# Editing a nanobody against a DsbA family protein

The target is a DsbA family protein from a Flavobacteriales bacterium.

Target sequence: MFQKLTLTLLLAMSFSWLQAQNPVIIYIGDPMCSWCYGFAPEISELKDALPDYEFKLVMGGLRPGGTETNKDLGEFLAHHWKDVEKRTNQPFNYDILKDESLVYDTEPACRAVVVARKMNPEIELDFFKAVQTAFYVDGANMRSVETFISIAQDFGLDTTEYKKLFESEDVRYETNADFQLSSEMGVRGFPSVVIRHDGQLFMVANGYTSSDDLIKTINKVVGSNE

Starting nanobody, numbered sequentially along the chain: QVQLVETGGGLVQAGGSLRLSCAASGNISSIIAMGWFRQAPGKQRELVAAISSGGATKYADSVKGRFTISRDNTKGSVYLQMNSLKPEDTAVYYCAALVKLSPRLLLIYWGRGTQVTVSS

Modelled complex:
Amino acid sequence: MFQKLTLTLLLAMSFSWLQAQNPVIIYIGDPMCSWCYGFAPEISELKDALPDYEFKLVMGGLRPGGTETNKDLGEFLAHHWKDVEKRTNQPFNYDILKDESLVYDTEPACRAVVVARKMNPEIELDFFKAVQTAFYVDGANMRSVETFISIAQDFGLDTTEYKKLFESEDVRYETNADFQLSSEMGVRGFPSVVIRHDGQLFMVANGYTSSDDLIKTINKVVGSNE
Amino acid sequence: QVQLVETGGGLVQAGGSLRLSCAASGNISSIIAMGWFRQAPGKQRELVAAISSGGATKYADSVKGRFTISRDNTKGSVYLQMNSLKPEDTAVYYCAALVKLSPRLLLIYWGRGTQVTVSS
Repeated sequence: MFQKLTLTLLLAMSFSWLQAQNPVIIYIGDPMCSWCYGFAPEISELKDALPDYEFKLVMGGLRPGGTETNKDLGEFLAHHWKDVEKRTNQPFNYDILKDESLVYDTEPACRAVVVARKMNPEIELDFFKAVQTAFYVDGANMRSVETFISIAQDFGLDTTEYKKLFESEDVRYETNADFQLSSEMGVRGFPSVVIRHDGQLFMVANGYTSSDDLIKTINKVVGSNE
Repeated sequence: QVQLVETGGGLVQAGGSLRLSCAASGNISSIIAMGWFRQAPGKQRELVAAISSGGATKYADSVKGRFTISRDNTKGSVYLQMNSLKPEDTAVYYCAALVKLSPRLLLIYWGRGTQVTVSS
């Protein structure tokens, strides 16, 4: 009786509640995606421009478990990084492409952001951007937990708890669940921006898009569903 | 992704009955509730009936005692038995599914709708 009545109230509230929520901006990216690094100023400006909209970050998983190295990718990445720099003026340390020990496995950097989200969801985007800077500017080792502990310390996170969560099966599972969610939303490349409005998803960017164009597209989607 | 297809609409005289069916396909294991909404011309879409995966039901006051929602867990189908139909029940009826895509994301998927017309 009591449990059935509670479920009935939740059922009615869930449909109506979801339709009444403010739009949710969903950014799907990977800290080791060069166009996501180029996109960092635009997504930050978008978030700041729409403070009443909820913001969620989903780790897309560009190369989870990747085994490719600079021998495989270095020449292609040099061209890609040049294109991103030209378009965005984001700084790149091209000496990173000479590092023979670098392996392009993007799962650890994604997991590092998921740990930060779990400890303090308010810092997630800023932590994501700090990981990008650690890679593209500082050339930090994205396969070393010590890289991410250092960033966590700068954000005032408990570094013992951070390391424990980073090494946990629960966070590995949650990180992989982000990758699955990206696929379930129909995302085929990064960066992508999706908006949830009136309980439904709308793709508003597939690739680099300026904050001004994002705002225009979002306003059109929100306005057309009135 | 979830797709919903409604069937069973049509023209019926007042006092008659219709049974609507909605078949869900795709990732149906993520569905936590299904329901029927309706929209008459010039009116807002309104909830008619809903049923959770656990079997809890909710009805609009205007249809209580006349309409019954049920589901078939094995097929991912939901049904609306509409008895004692009135002209004011005339509307497009939409199947809806509440989907938990992840712990962090809830969505509503909609069918295309089926017309129900009740003549006096």

Every structure and binding effect described here is computed rather than measured.

## Design 1: Leu105→Val/Ile108→His

Both edits fall in the binder's CDR3 loop. Leu105 rests against target Ile26, Met185 and Leu201, while Ile108 contacts target Phe15, Leu18 and Gln19 and shares a backbone hydrogen bond with Gly199.

With these edits, the binder's predicted hold loosens sharply, so the starting nanobody remains the baseline, the best design so far. The variant docks differently, with Val105 against target Asp154 and Phe155 and His108 grazing Asp48. A shorter side chain and a more polar one probably fit the original hydrophobic surfaces poorly.

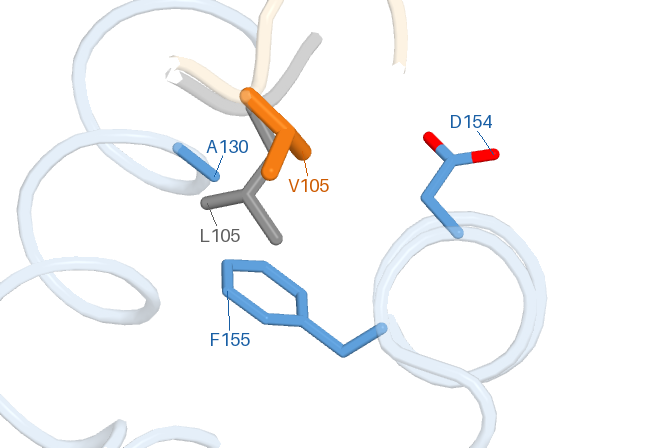
Leu105→Val near target Ala130, Asp154 and Phe155, with the old binder laid onto the new pose (old side chain gray, new orange, target residues blue). Here and below, any dashes link polar atoms that lie close in one sampled model; the text counts only contacts that most of the models share.

## Design 2: Leu98→Glu/Ser102→Gly

In CDR3, Leu98 touches target Phe15, and Ser102 touches target Leu181.

With this pair installed, the nanobody is expected to be a far inferior binder, and the baseline stays. No reliable binding arrangement emerges. Burying a charged glutamate beside an aromatic ring could be costly, though its effect cannot be separated from the glycine's.

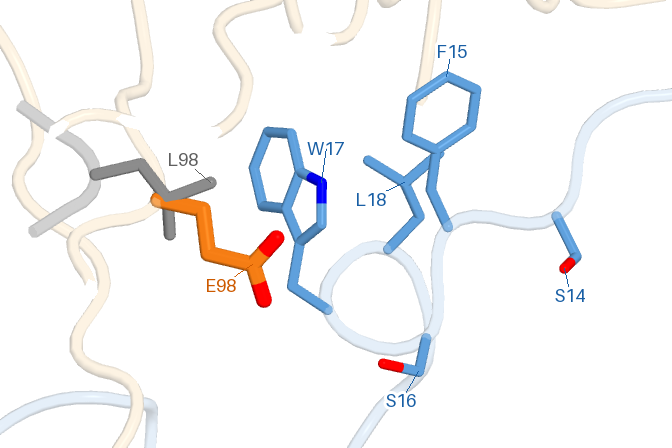
Leu98→Glu with target residues Ser14 through Leu18.

## Design 3: Ala50→Gly/Ile108→Ser

Ala50 in CDR2 contacts target Leu11, and Ile108 lies against target Phe15, Leu18, Gln19 and Gly199.

The computed binding verdict: worsened, so neither edit is kept. Ser108 retains the backbone bond to target Gly199 but loses the packing, and Gly50 only brushes target Met13. The pose shifts, moving binder Phe37 from target Phe15 to Trp17. The backbone bond apparently cannot make up for the lost nonpolar bulk.

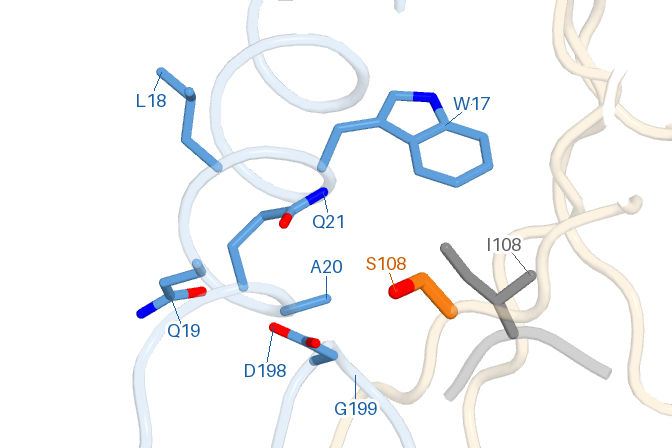
Ile108→Ser with target Trp17 through Gln21, Asp198 and Gly199.

## Design 4: Ala50→Trp/Arg104→Tyr/Ile108→Tyr

Ala50 touches target Leu11, and Ile108 the patch around target Phe15. Arg104 in CDR3 forms a salt bridge with target Asp178, hydrogen-bonds to the Leu57 backbone and lies against the like-charged Arg117.

Predicted binding by this variant trails far behind the baseline's, and the edits are dropped. The binder cannot be placed with confidence. The large rings may crowd the interface, and tyrosine cannot replace arginine's charge.

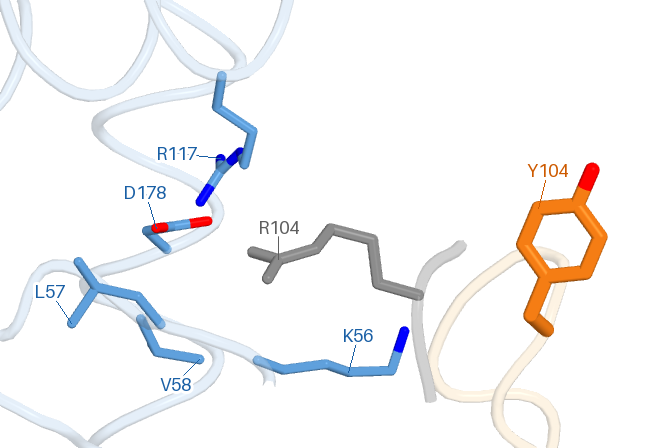
Arg104→Tyr laid onto the earlier design's pose, near target Lys56, Leu57, Val58, Arg117 and Asp178.

## Design 5: Ala33→Glu/Ser52→Gln/Leu106→Pro

Ala33 in CDR1 grazes target Leu11 and Phe15, and Ser52 in CDR2 contacts Leu11. Leu106 in CDR3 touches target Leu18 and hydrogen-bonds through its backbone to target Arg196.

Consider these edits together: they help predicted binding, and the design becomes the baseline. In a shifted pose, Glu33 meets target Ser14 and Phe15 and hydrogen-bonds to the Phe15 backbone, while Gln52 bonds to the target's Met13 backbone. Pro106 keeps leucine's interactions and adds packing against target Met13 and Arg196, although binder Lys58 leaves target Ala12. The longer polar side chains probably reach the target backbone more easily, and proline may stiffen the loop, but no single edit can be credited.

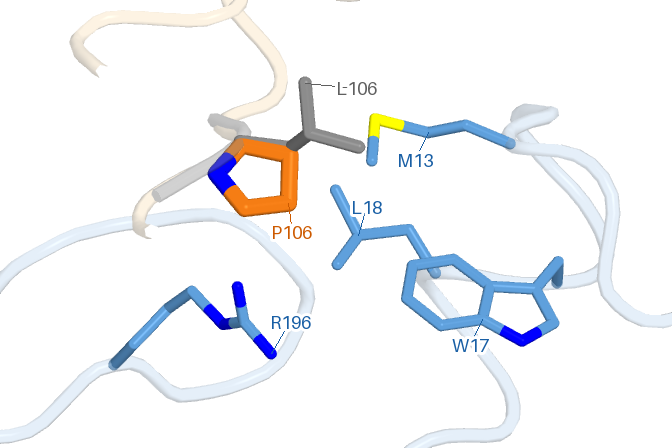
Leu106→Pro with target Met13, Trp17, Leu18 and Arg196.

## Design 6: Ala97→Pro/Arg104→Pro

Ala97, at the start of CDR3, lightly touches target Phe15. Arg104 supplies the salt bridge to target Asp178.

With these prolines, the modelled hold on the target loosens greatly, and the baseline stands. No dependable pose is found. Proline restricts the backbone and removes its amide hydrogen, so these positions may be distorted just as the salt bridge is lost.

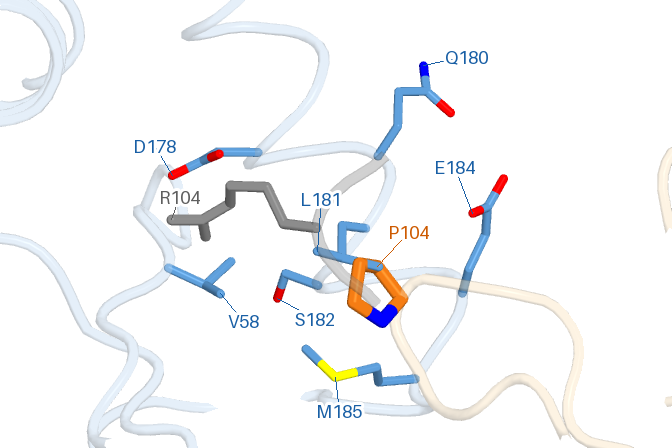
Arg104→Pro laid onto the earlier design's pose, near target residues including Val58, Asp178 and Leu181.

## Design 7: Glu33→Leu/Gln52→Asn

Binder Glu33 and Gln52 hydrogen-bond to the target backbone at Phe15 and Met13, respectively.

With these replacements installed, the nanobody is predicted to be a much poorer binder, so neither is kept. It adopts another pose, with Leu33 against target Leu9 and Met13 and Asn52 just reaching Thr6. Leucine's side chain cannot form hydrogen bonds, and asparagine may be too short to stand in for glutamine.

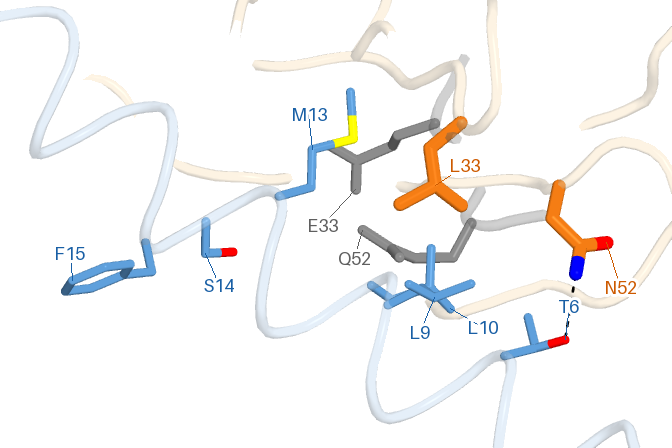
Glu33→Leu/Gln52→Asn with target Thr6, Leu9, Leu10 and Met13 through Phe15.

## Design 8: Gln52→Trp/Leu105→Lys

Gln52 bonds to the target's Met13 backbone, and Leu105 sits among target Ile26, Leu181, Met185 and Leu201.

The verdict on predicted binding: much worsened, leaving the baseline in place. The binder docks differently, with Trp52 against target Leu11, Ser14 and Glu184, and Lys105 skimming Leu201 and Phe202. The hydrophobic patch probably disfavors lysine's charge, and losing the glutamine's bond may add to the cost.

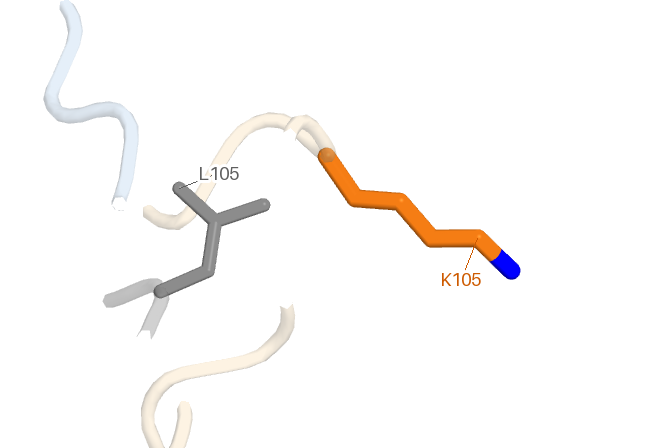
Leu105→Lys, with the old binder laid onto the new pose and no target residue close enough to draw.

## Design 9: Glu33→Val/Ile108→Ser

Glu33 and Ile108 both contact target Phe15, and Ile108 also reaches target Leu18, Gln19 and Gly199.

Computed binding by this variant falls far below the baseline's, and it is set aside. Val33 meets target Met13 and Trp17, while Ser108 makes only glancing contacts. As the pose shifts, binder Ser102 loses target Leu181 and binder Leu105 loses Met185. Weakening the grip around Phe15 seems to unsettle the rest of CDR3.

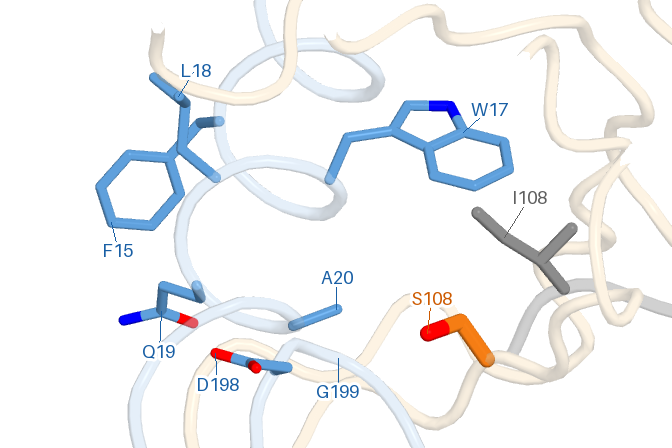
Ile108→Ser with target Phe15, Trp17 through Ala20, Asp198 and Gly199.

## Design 10: Leu98→Asp/Leu101→Ala

Leu98 now nestles against target Met13, Ser14, Phe15 and Leu18. Leu101, also in CDR3, contacts target Leu181 and Glu184.

Take the pair together: it badly hurts predicted binding and is dropped. Asp98 merely brushes target Ser16 and Trp17, and Ala101 has no lasting contact. The shifted binder gains contacts with target Glu184 but loses the backbone bond to Gly199. Stripping hydrophobic surface from the loop is the likely cause.

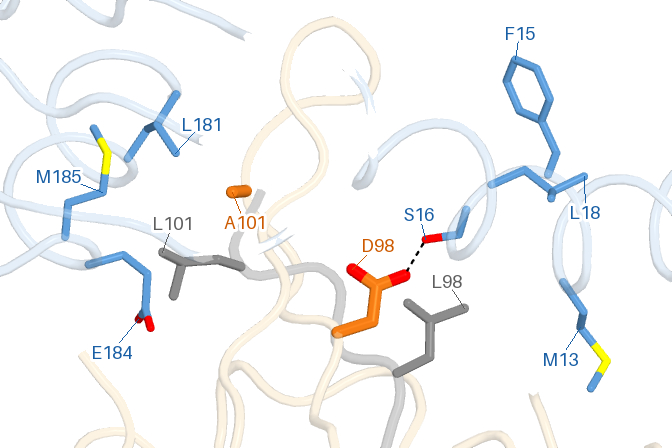
Leu98→Asp/Leu101→Ala with target residues including Met13, Phe15, Leu18, Leu181 and Glu184.

## Design 11: Arg104→Gln/Leu105→Ile

Arg104 pairs with target Asp178, while Leu105 contacts target Ile26, Leu181, Met185 and Leu201.

With these edits, the predicted hold loosens, and the baseline is retained. Gln104 lies against target Lys56 without a salt bridge, and Ile105 keeps only Ile26 and Leu181. Isoleucine is as large as leucine but branches nearer the backbone, so the change of shape may matter alongside the lost charge.

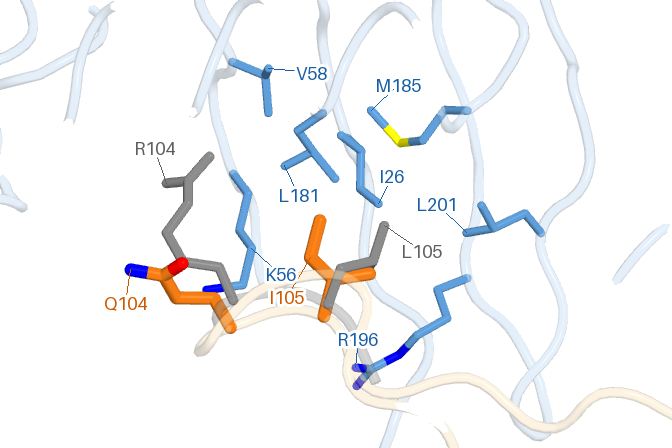
Arg104→Gln/Leu105→Ile with target residues including Ile26, Lys56, Leu181, Met185 and Leu201.

## Design 12: Leu105→Ala/Pro106→Phe

Leu105 covers the hydrophobic patch around target Ile26, and Pro106 touches target Met13, Leu18 and Arg196.

With both edits installed, the design is expected to bind far less well, so it goes no further. Its position on the target is uncertain. Alanine probably leaves the patch underfilled, while phenylalanine adds bulk and releases proline's backbone constraint.

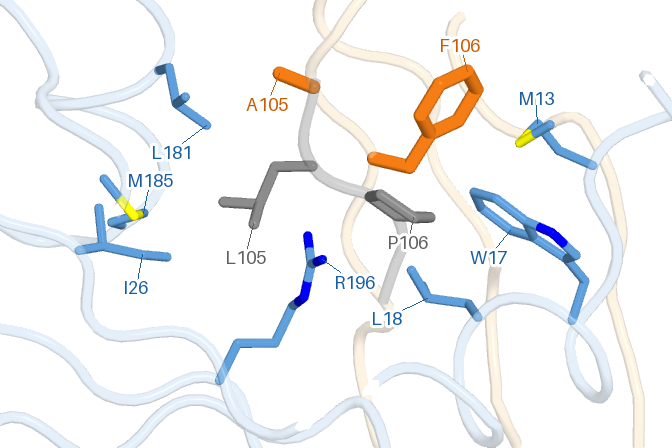
Leu105→Ala/Pro106→Phe with target residues including Met13, Leu18, Ile26, Met185 and Arg196.

## Design 13: Glu33→Trp/Leu101→Lys/Leu107→Val

Glu33 contacts target Ser14 and Phe15. In CDR3, Leu101 touches target Leu181 and Glu184, and Leu107 touches target Arg196 and Leu201.

The modelled binding verdict: greatly worsened, with no edit retained. Without a trustworthy pose, contacts cannot explain the result. Crowding by tryptophan and poorer packing at both former leucines are plausible causes.

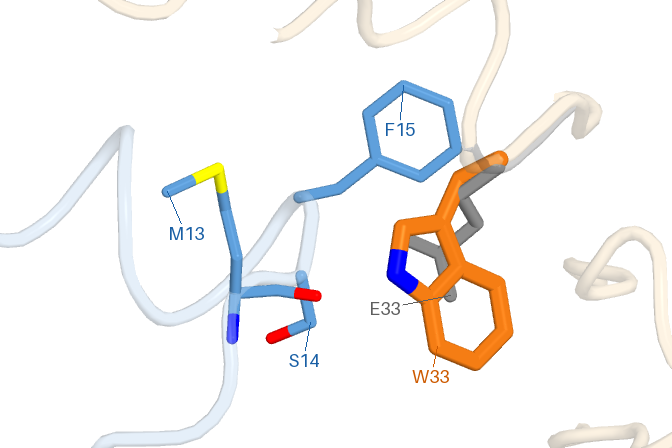
Glu33→Trp laid onto the earlier design's pose, beside target Met13, Ser14 and Phe15.

## Design 14: Gly35→Gln/Leu98→Asn/Pro106→Val

Gly35 in CDR1 makes faint contact with target Phe15. Leu98 touches that residue too and, like Pro106, lies against target Met13 and Leu18.

Predicted binding by this variant lags far behind, and the baseline holds. No convincing complex forms. Glutamine may not fit where glycine sits, and asparagine, like the acidic residues tried at position 98, probably suits these nonpolar neighbors poorly.

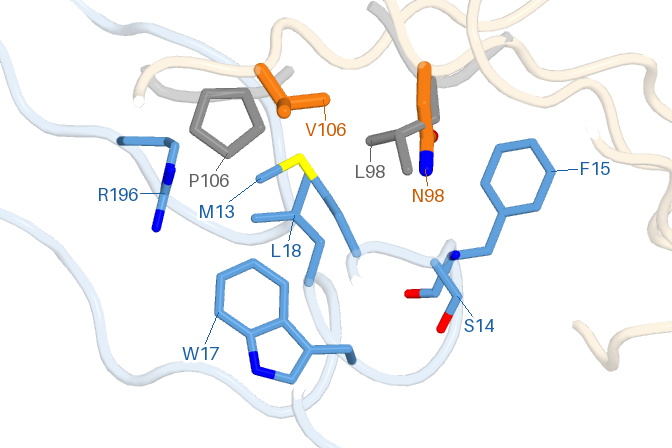
Leu98→Asn/Pro106→Val laid onto the earlier design's pose, near target Met13 through Phe15, Trp17, Leu18 and Arg196.

## Design 15: Ser102→Gly/Pro103→Gly

In the middle of CDR3, Ser102 touches target Leu181, while Pro103 has no consistent target contact.

Look at the glycines together: they help predicted binding, and this design becomes the baseline. The Gly102 backbone hydrogen-bonds to target Glu184, and Gly103 still has no regular partner. Binder Pro106 gains target Trp17, while Arg104 trades target Leu57 and Arg117 for Leu181. Added flexibility may let the loop settle more favorably. Gly102 also appears in design 2, which casts suspicion on Glu98 there, although the surrounding sequence differs.

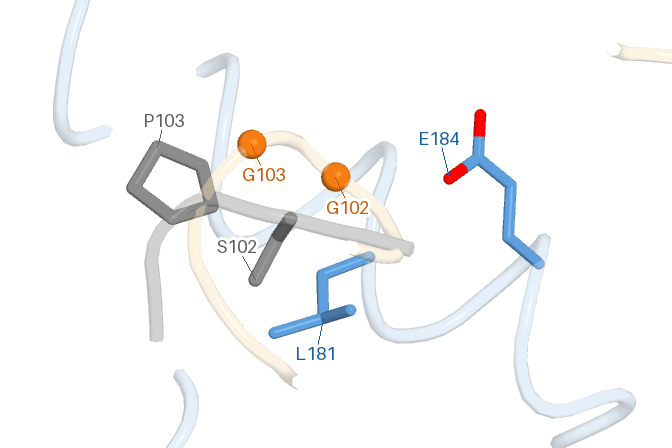
Ser102→Gly/Pro103→Gly with target Leu181 and Glu184.

## Design 16: Leu105→His/Leu107→Thr

Both leucines contact target Leu201. Leu105 also reaches target Ile26, Leu181 and Met185, and Leu107 reaches target Arg196.

With these edits, the computed hold weakens markedly, so both leucines stay. The binder finds no well-defined placement. More polar side chains probably cover this largely hydrophobic surface less effectively.

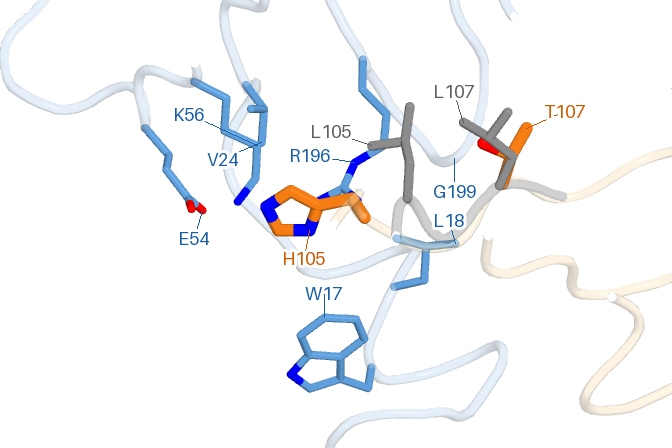
Leu105→His/Leu107→Thr laid onto the earlier design's pose, near target residues including Trp17, Leu18, Val24 and Arg196.

## Design 17: Val99→Thr/Lys100→Thr

In CDR3, Val99 makes no persistent contact with the target, and Lys100 leans on target Met13.

Predicted binding by this variant surpasses the baseline's, and both edits are kept. Neither threonine steadily touches the target, and binder Arg104 and Leu105 lose target Leu181, so the contacts do not explain the gain. An effect on loop shape or charge is possible.

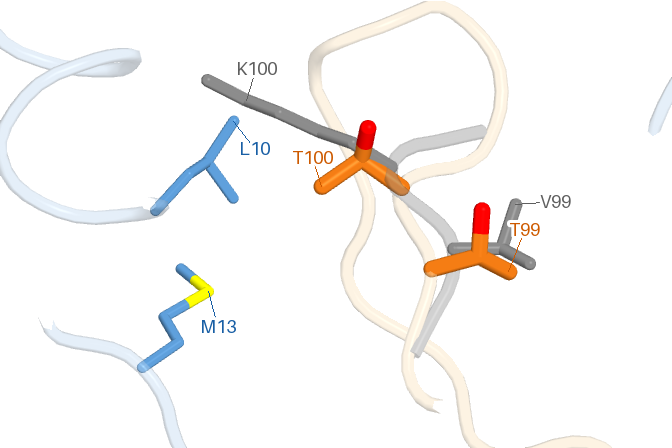
Val99→Thr/Lys100→Thr with target Leu10 and Met13.

## What the target wants from a binder

Design 17 is the best overall, with a confidently modelled interface and predicted binding far better than the starting nanobody's. It carries Ala33→Glu/Ser52→Gln/Val99→Thr/Lys100→Thr/Ser102→Gly/Pro103→Gly/Leu106→Pro.

Final sequence: QVQLVETGGGLVQAGGSLRLSCAASGNISSIIEMGWFRQAPGKQRELVAAIQSGGATKYADSVKGRFTISRDNTKGSVYLQMNSLKPEDTAVYYCAALTTLGGRLPLIYWGRGTQVTVSS

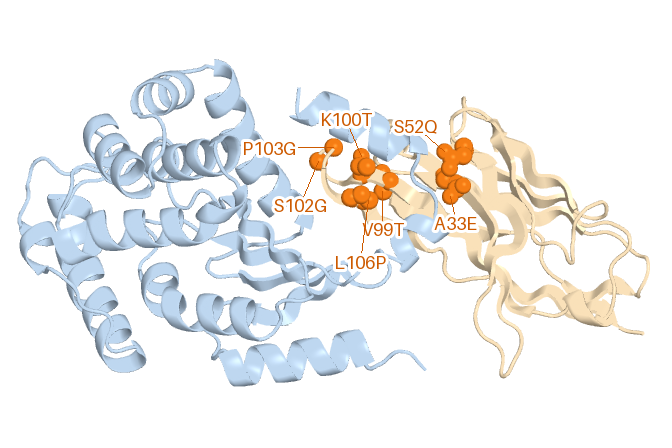
The whole final complex, with the target pale blue, the binder pale orange and side chains that differ from the start as orange spheres.

The predictions favor an interface carried by hydrophobic CDR3 residues. Binder Leu98 and Ile108 cover target Phe15 and Leu18, with Ile108 also bonding backbone to backbone with Gly199. Binder Leu101, Leu105 and Leu107 spread across target Ile26, Leu181, Met185, Arg196 and Leu201.

Around this core, they favor long polar side chains, Glu33 and Gln52, that reach the target backbone, and a positive Arg104 opposite target Asp178. Loop shape also seems to count, with proline at 106, glycines at 102 and 103, and threonines at 99 and 100.

They argue against shrinking the hydrophobic anchors, making them polar or charged, removing the salt bridge, or introducing large aromatic rings at binder positions 33, 50, 52, 104, 106 and 108. Because every design combines edits, each single-position preference remains an inference.